# Designing a minibinder against a Bacillota stress protein

The target is a stress protein from Bacillota.

Target sequence: MVEHIVLFKLKPEATPEQKEELIRRLRGMAGKIEGIVHLSAGESFTQRHKGYTVGLVVRFVDRETLERYGRHPEHVPVKQYVDQVCEDVIAVDYEIRS

Starting binder sequence: SNEEKYSKKELKEMKEALEMWEKYIKRKIEEGMSEEEFEKPLKILDNLMAKEYGEIYKKYFKEFYERMRKKFEEEKKRRNQ

Computed backbone of the complex, before any changes:
């Protein structure tokens, strides 16, 4: 299995409504993309985020599914919205071993 | 050239992406979609394909777009009858 962890830094001009919409769109992918085991997204409730106030965790069955996710019609418009409202994104991908 | 070996894998990935998008767009057409709702996601896909695959995608995307446009127009006509 693969864990995909993403941290989002919103643009300075982004509104609270845009942050809420980003989170709704991230969460809205749940159950719509084959091979996602688990998906969660939300706003940081602590101050240690260094400006990356929104997080996403997606668990995939394998690396190939993570690659398909990048091109998936349920994901691509969300990525476009990320590009619109975020100034930076940090992503970490690692294998989960049993 | 070595490009042909990489194009084979990239061609497969590209065709799989187009198949996923075709299923998605067909479903949205059947649910009813405006001209903007049709064109906007296809513009996103075109930009993605151009960025990821360069020139090799052009023929496949053109054929894909024509199929989707035809289906969109047929559904639009059916709903107006």
């Amino acid at each position: 299995m693969v864990e995909h962890i993403v941290l989002f830094k919103l643009k300075p001009e982004a509104t609270p409504e845009q942050k809420e919409e980003l989170i709704r769109r991230l969460r809205g992918m749940a159950g719509k993309i084959e091979g996602i085991v688990h998906l969660s997204a939300g706003e940081s409730f602590t101050q240690r985020h260094k400006g990356y106030t929104v997080g996403l965790v997606v668990r995939f069955v394998d690396r190939e599914t993570l690659e398909r996710y990048g091109r998936h019609p349920e994901h691509v418009p969300v990525k476009q919205y990320v590009d619109q409202v975020c100034e930076d994104v940090i992503a970490v991908d690692y294998e989960i071993r049993s | 050239s070595n490009e042909e070996k990489y194009s084979k894998k990239e061609l497969k990935e590209m065709k799989e992406a187009l198949e996923m998008w075709e299923k998605y767009i067909k479903r949205k057409i059947e649910e009813g979609m405006s001209e903007e709702e049709f064109e906007k996601p296809l513009k996103i896909l075109d930009n993605l394909m151009a960025k990821e695959y360069g020139e090799i995608y052009k023929k496949y995307f053109k054929e894909f777009y024509e199929r989707m446009r035809k289906k969109f127009e047929e559904e639009k006509k059916r709903r107006n009858q």

All structures and all changes in binding described here come from computation, and none has been measured.

## 1. Lys15Leu

For binding to the target, the binder change Lys15Leu is predicted to be roughly neutral. Position 15 lies in the binder's first helix, and neither lysine nor leucine makes a lasting contact with the target, so trading charge for a greasy side chain probably matters little here. The starting sequence remains the working design.

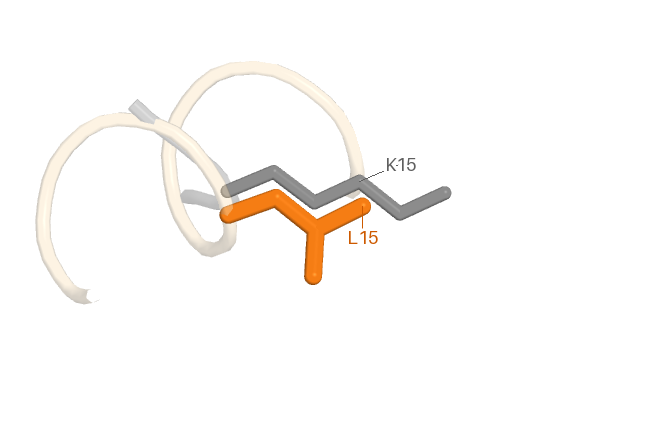
Lys15Leu, with no target residue near enough to draw; close-ups show the old side chain in gray, the new one in orange and target residues in blue. In every panel, a dashed line is a polar contact in that particular model; the discussion ignores those that don't recur across predictions.

## 2. Trp21Tyr and Tyr53Phe

Modeled together, Trp21Tyr and Tyr53Phe appear to impair binding. Trp21, in the first helix, hydrogen-bonds to the backbone of target Arg71 and rests against target Pro73 and Val76, while Tyr53, in the second, only grazes Arg71. The variant cannot be placed reliably on the target. Losing the indole, which combines a broad face with a hydrogen-bond donor, is a plausible cause, but the two effects cannot be separated. Neither change is kept.

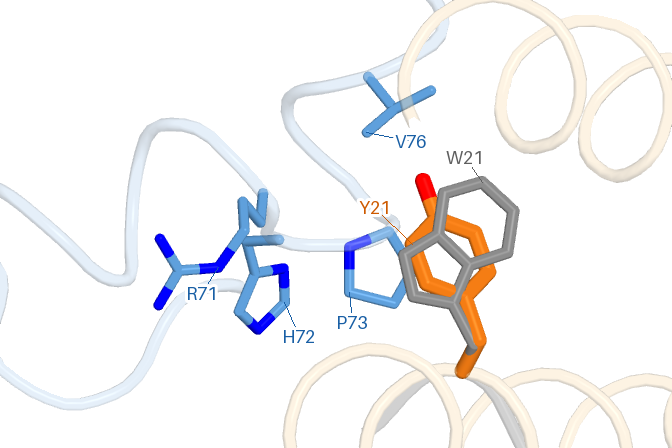
Trp21Tyr with target Arg71, His72, Pro73 and Val76.

## 3. Met20Trp

With Met20Trp, the binder is expected to grip more loosely than the working design. Met20, in the first helix, lies against His72 in a target loop, and with tryptophan the binding arrangement becomes uncertain. A flexible methionine can presumably adapt to this surface where a bulky, rigid ring cannot. Methionine stays.

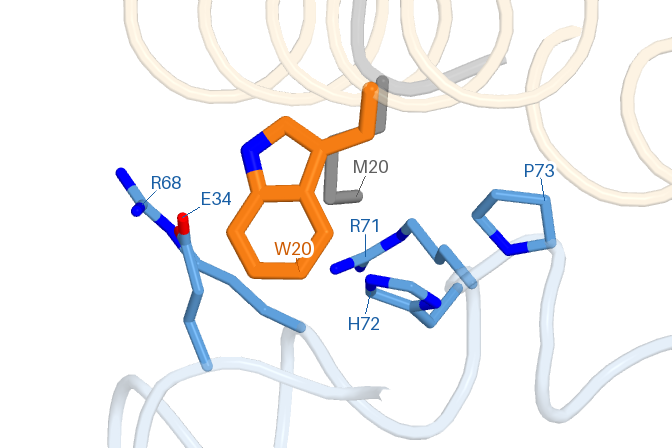
Met20Trp with target Glu34, Arg68, Arg71, His72 and Pro73.

## 4. Leu48Ile

Leu48Ile leaves predicted affinity about where it was. Leu48, in the second helix, leans on target Arg71. Isoleucine only brushes target Gly70 and Val76, but binder Trp21 gains contact with target His72, which may offset the looser fit. The working design keeps leucine.

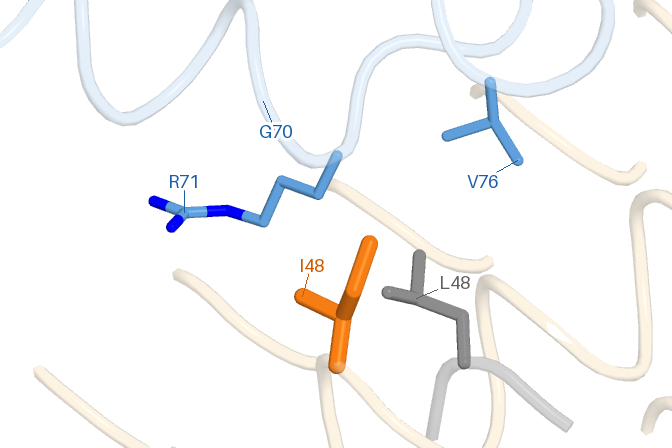
Leu48Ile with target Gly70, Arg71 and Val76.

## 5. Tyr24Val

Tyr24Val is predicted to be detrimental. From the first helix, Tyr24 covers Pro73 and Glu74 in the target loop, and the valine variant has no dependable docking arrangement. Aromatic rings sit well against proline, and valine is probably too short to do the same job. The change is dropped.

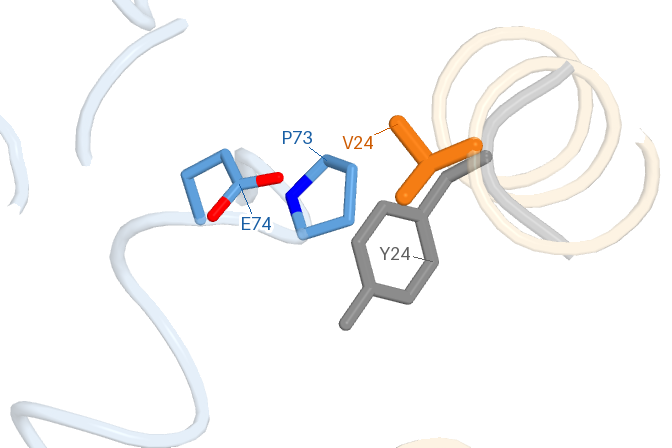
Tyr24Val with target Pro73 and Glu74.

## 6. Trp21Glu

The model for Trp21Glu points to impaired binding. No clear placement emerges once the tryptophan on target Arg71, Pro73 and Val76 is gone. A charged glutamate can neither donate a hydrogen bond to the Arg71 backbone nor supply a wide nonpolar face, which likely explains the loss. Trp21 is retained.

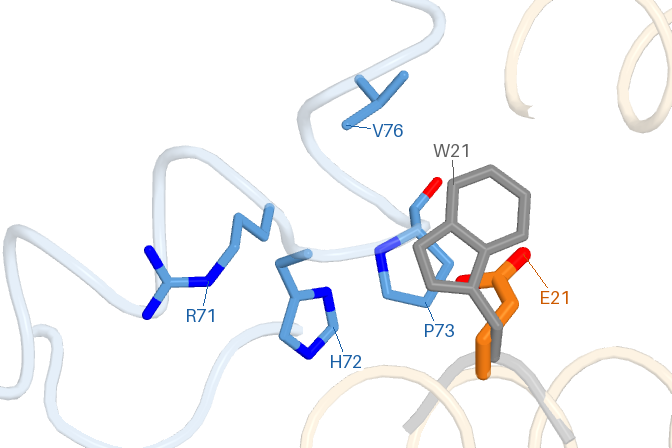
Trp21Glu laid onto the earlier design's pose, with target Arg71, His72, Pro73 and Val76.

## 7. Leu48Pro

Once Leu48Pro is made, the predicted hold on the target loosens. The leucine that meets target Arg71 is removed, and the variant's position is unresolved. Proline lacks the backbone NH that a helix relies on, so it may distort the second helix as well. It is not carried forward.

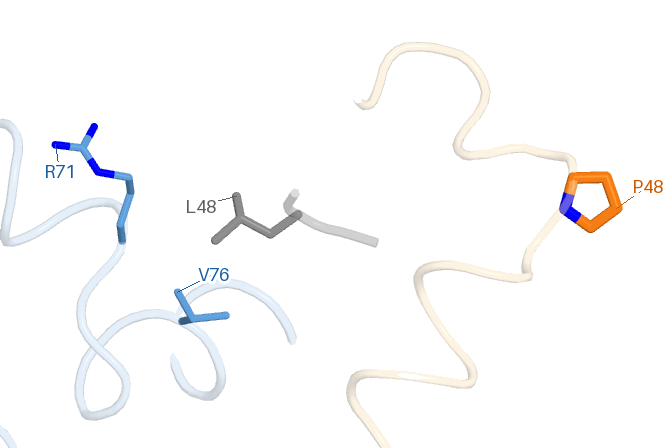
Leu48Pro laid onto the earlier design's pose, with target Arg71 and Val76.

## 8. Met49Leu

Predicted affinity improves with Met49Leu. Neither side chain at this second-helix position touches the target consistently, so the contacts do not explain the gain. Leucine might steady the binder's own fold, but that is conjecture. This variant becomes the working design.

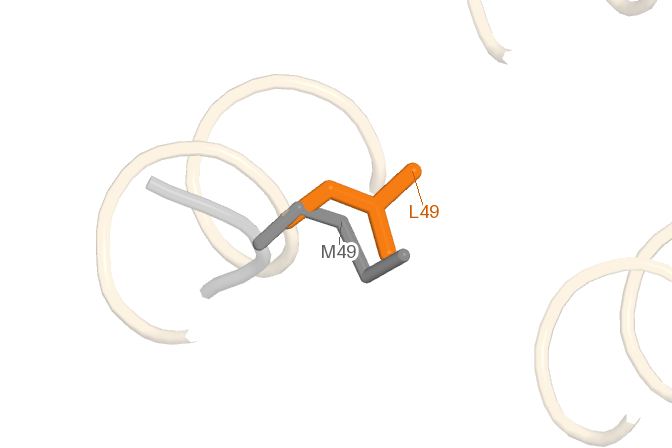
Met49Leu, with no target residue near enough to draw.

## 9. Lys8Pro and Trp21Phe

The pairing of Lys8Pro and Trp21Phe is predicted to be severely detrimental. Lys8 has no regular target contact, whereas Trp21 engages target Arg71, Pro73 and Val76, and the variant finds no trustworthy fit. Phenylalanine is smaller and cannot make the indole's hydrogen bond, and proline could disturb the first helix. Either or both may be responsible, and both are discarded.

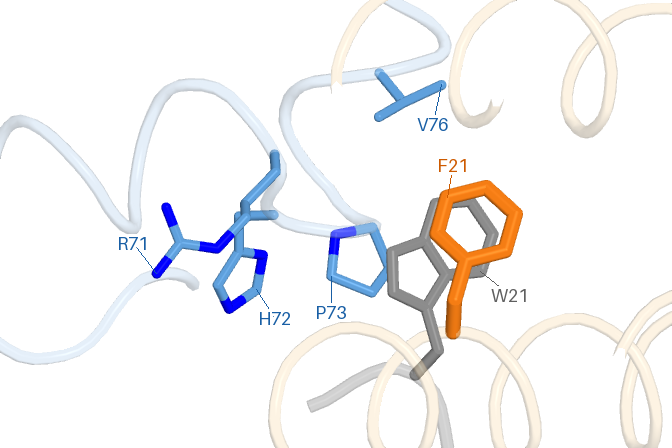
Trp21Phe with target Arg71, His72, Pro73 and Val76.

## 10. Glu22Asp

When Glu22Asp is modeled, binding appears to weaken. Neither acid stays in touch with the target, so the interface offers no explanation. Aspartate is generally a poorer helix former, which might matter at this point in the first helix. Glu22 remains.

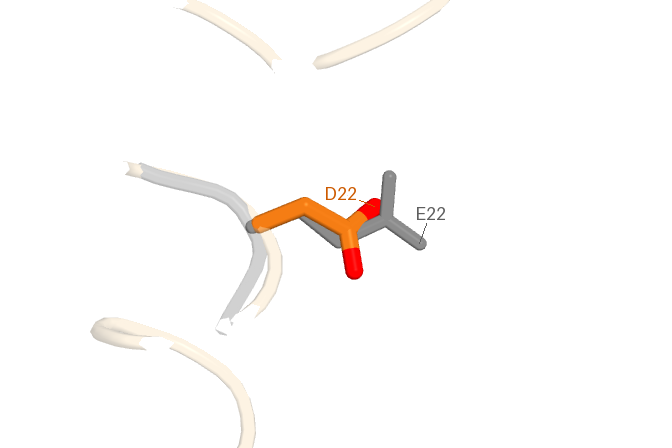
Glu22Asp, with no target residue near enough to draw.

## 11. Arg27Met and Ile44Asn

With Arg27Met and Ile44Asn, the binder is expected to grip far more loosely. Arg27, in the first helix, forms a salt bridge with target Glu74, and Ile44, in the second, sits against target Gln80. The variant, which cannot be positioned with confidence, gives up a charge pair and makes a nonpolar contact residue polar. How the damage divides is unknown, and neither change is adopted.

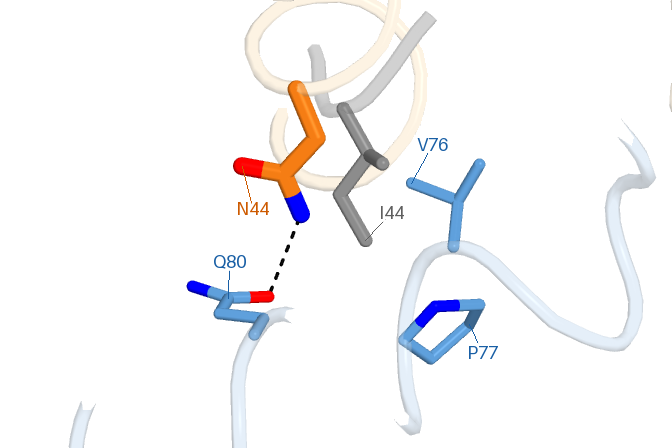
Ile44Asn with target Val76, Pro77 and Gln80.

## 12. Glu13Arg and Leu48Asn

Predicted affinity falls with Glu13Arg and Leu48Asn. Glu13, in the first helix, rests on target Arg71, though close to the like-charged target Glu67. Arginine merely exchanges one possible repulsion for another, now with Arg71. Asn48 touches target Val76 instead of Arg71, putting a polar amide against a nonpolar side chain, and the bridge from binder Arg27 to target Glu74 disappears. Either change could contribute, and the working design stands.

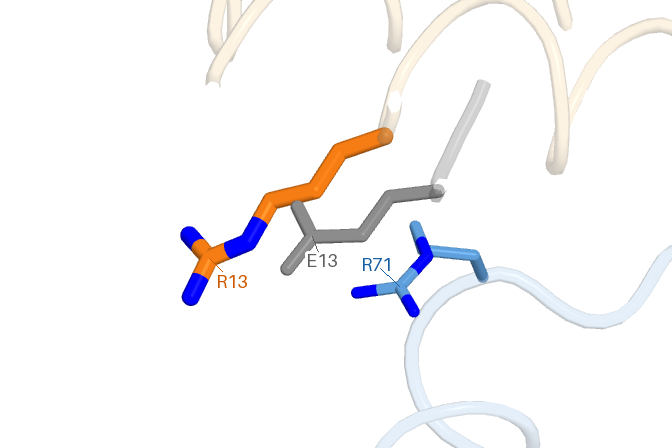
Glu13Arg with target Arg71.

## 13. Leu48Phe

For binding, Leu48Phe is predicted to be beneficial. Phenylalanine keeps leucine's contact with target Arg71 and also reaches Val76, suggesting that a larger nonpolar side chain fills this space better. Salt bridges appear from binder Glu16 to target Arg71 and from binder Lys51 to target Asp83. The one from binder Arg27 to target Glu74 is lost, so it seems dispensable in this setting. Phe48 joins Leu49 in the working design.

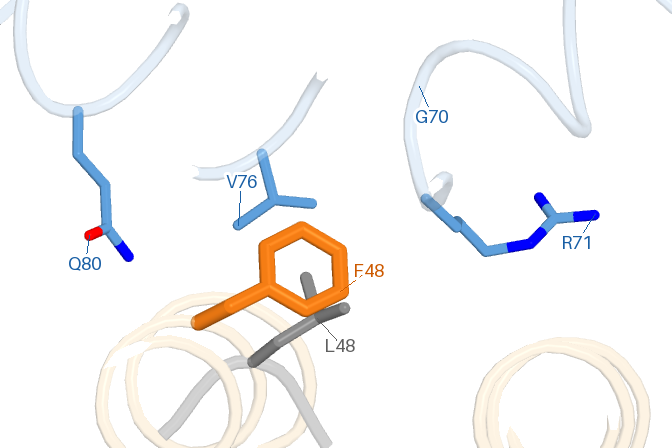
Leu48Phe with target Gly70, Arg71, Val76 and Gln80.

## 14. Met14Ile and Glu16Asp

Modeled as a pair, Met14Ile and Glu16Asp appear to enhance binding. Both lie in the first helix, where position 14 has no persistent target contact before or after. Glu16 pairs with target Arg71, while the shorter Asp16 pairs with both Arg68 and Arg71. A carboxylate shared between these arginines is an appealing explanation, although Ile14 may also help. Both changes are carried forward.

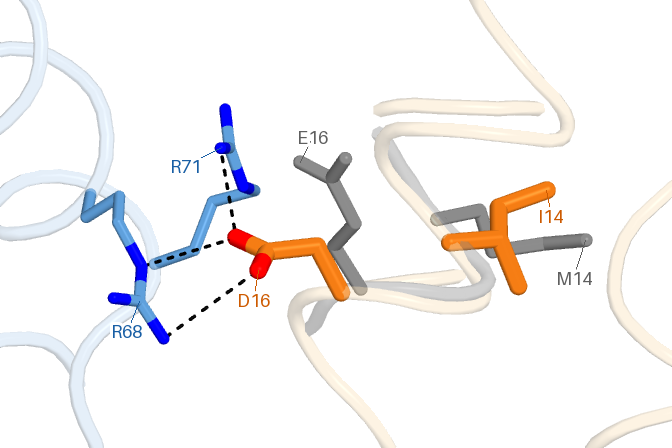
Glu16Asp and Met14Ile with target Arg68 and Arg71.

## 15. Ala17Glu and Tyr53Phe

Once Ala17Glu and Tyr53Phe are made, the predicted grip is much weaker. Ala17, in the first helix, nestles against target Arg71, which Tyr53 touches only lightly, and the variant has no well-defined bound position. Despite its complementary charge, glutamate may be too large for alanine's place. Tyr53Phe is never tested alone, however, so it may share the blame. Both are left out.

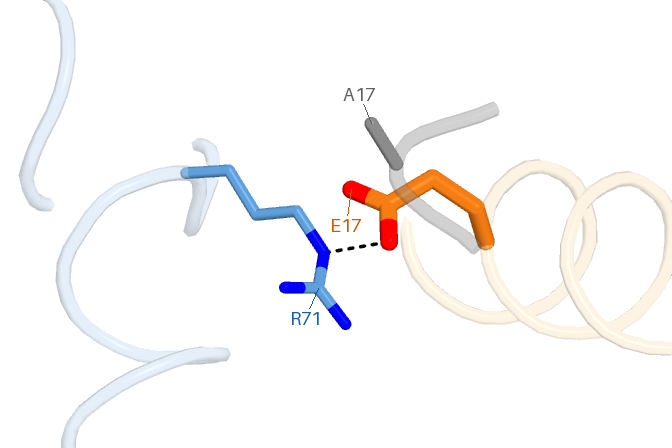
Ala17Glu with target Arg71.

## 16. Phe48His

Phe48His lowers predicted affinity relative to the working design. Histidine still meets target Val76 but loses phenylalanine's contact with Arg71. Its smaller, more polar ring probably suits the site less well, in keeping with the tolerance of nonpolar isoleucine here. Phe48 stays.

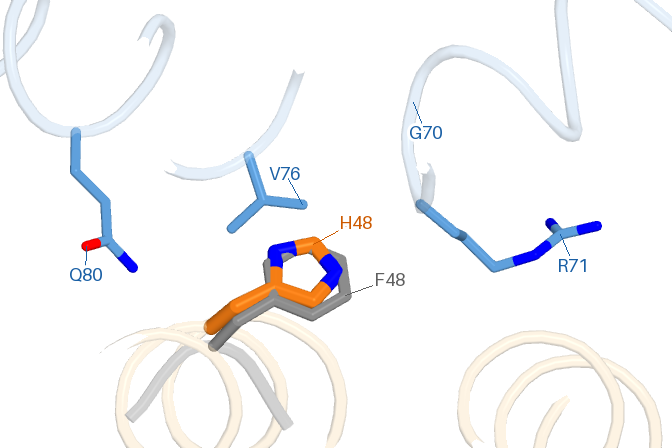
Phe48His with target Gly70, Arg71, Val76 and Gln80.

## The resulting design

The best design is variant 14, which carries Met14Ile, Glu16Asp, Leu48Phe and Met49Leu. It is predicted to bind far better than the starting design, with a confidently modeled interface.

Final binder sequence: SNEEKYSKKELKEIKDALEMWEKYIKRKIEEGMSEEEFEKPLKILDNFLAKEYGEIYKKYFKEFYERMRKKFEEEKKRRNQ

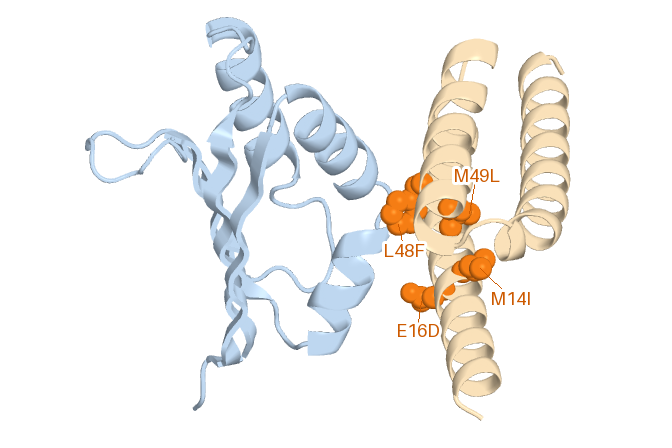
The whole final complex, with the target in pale blue, the binder in pale orange and side chains that differ from the start as orange spheres.

## What this target wants from a binder

The predictions favor a binder built around target Arg71, the His72 and Pro73 loop, and Val76. On the binder's first helix, that means tryptophan at 21 for its broad face and its hydrogen bond to the Arg71 backbone, flexible methionine at 20, and tyrosine at 24 over Pro73. Aspartate at 16 complements target Arg68 and Arg71, while Glu13 and the small Ala17 fit against Arg71, though these three preferences rest on paired changes.

On the binder's second helix, the predictions favor a large nonpolar residue at 48, with phenylalanine the best of those tried. Ile44 meets target Pro77 and makes a backbone hydrogen bond with Gln80, and Lys51 pairs with target Asp83 despite lying near the like-charged Lys79. Away from the interface, leucine is preferred at 49 and glutamate at 22.

The modeling argues against replacing Trp21, putting a bulky ring at 20, shortening 24, or placing proline or polar residues at 48. More tentatively, it also discourages a positive charge or added bulk on the first helix right beside target Arg71.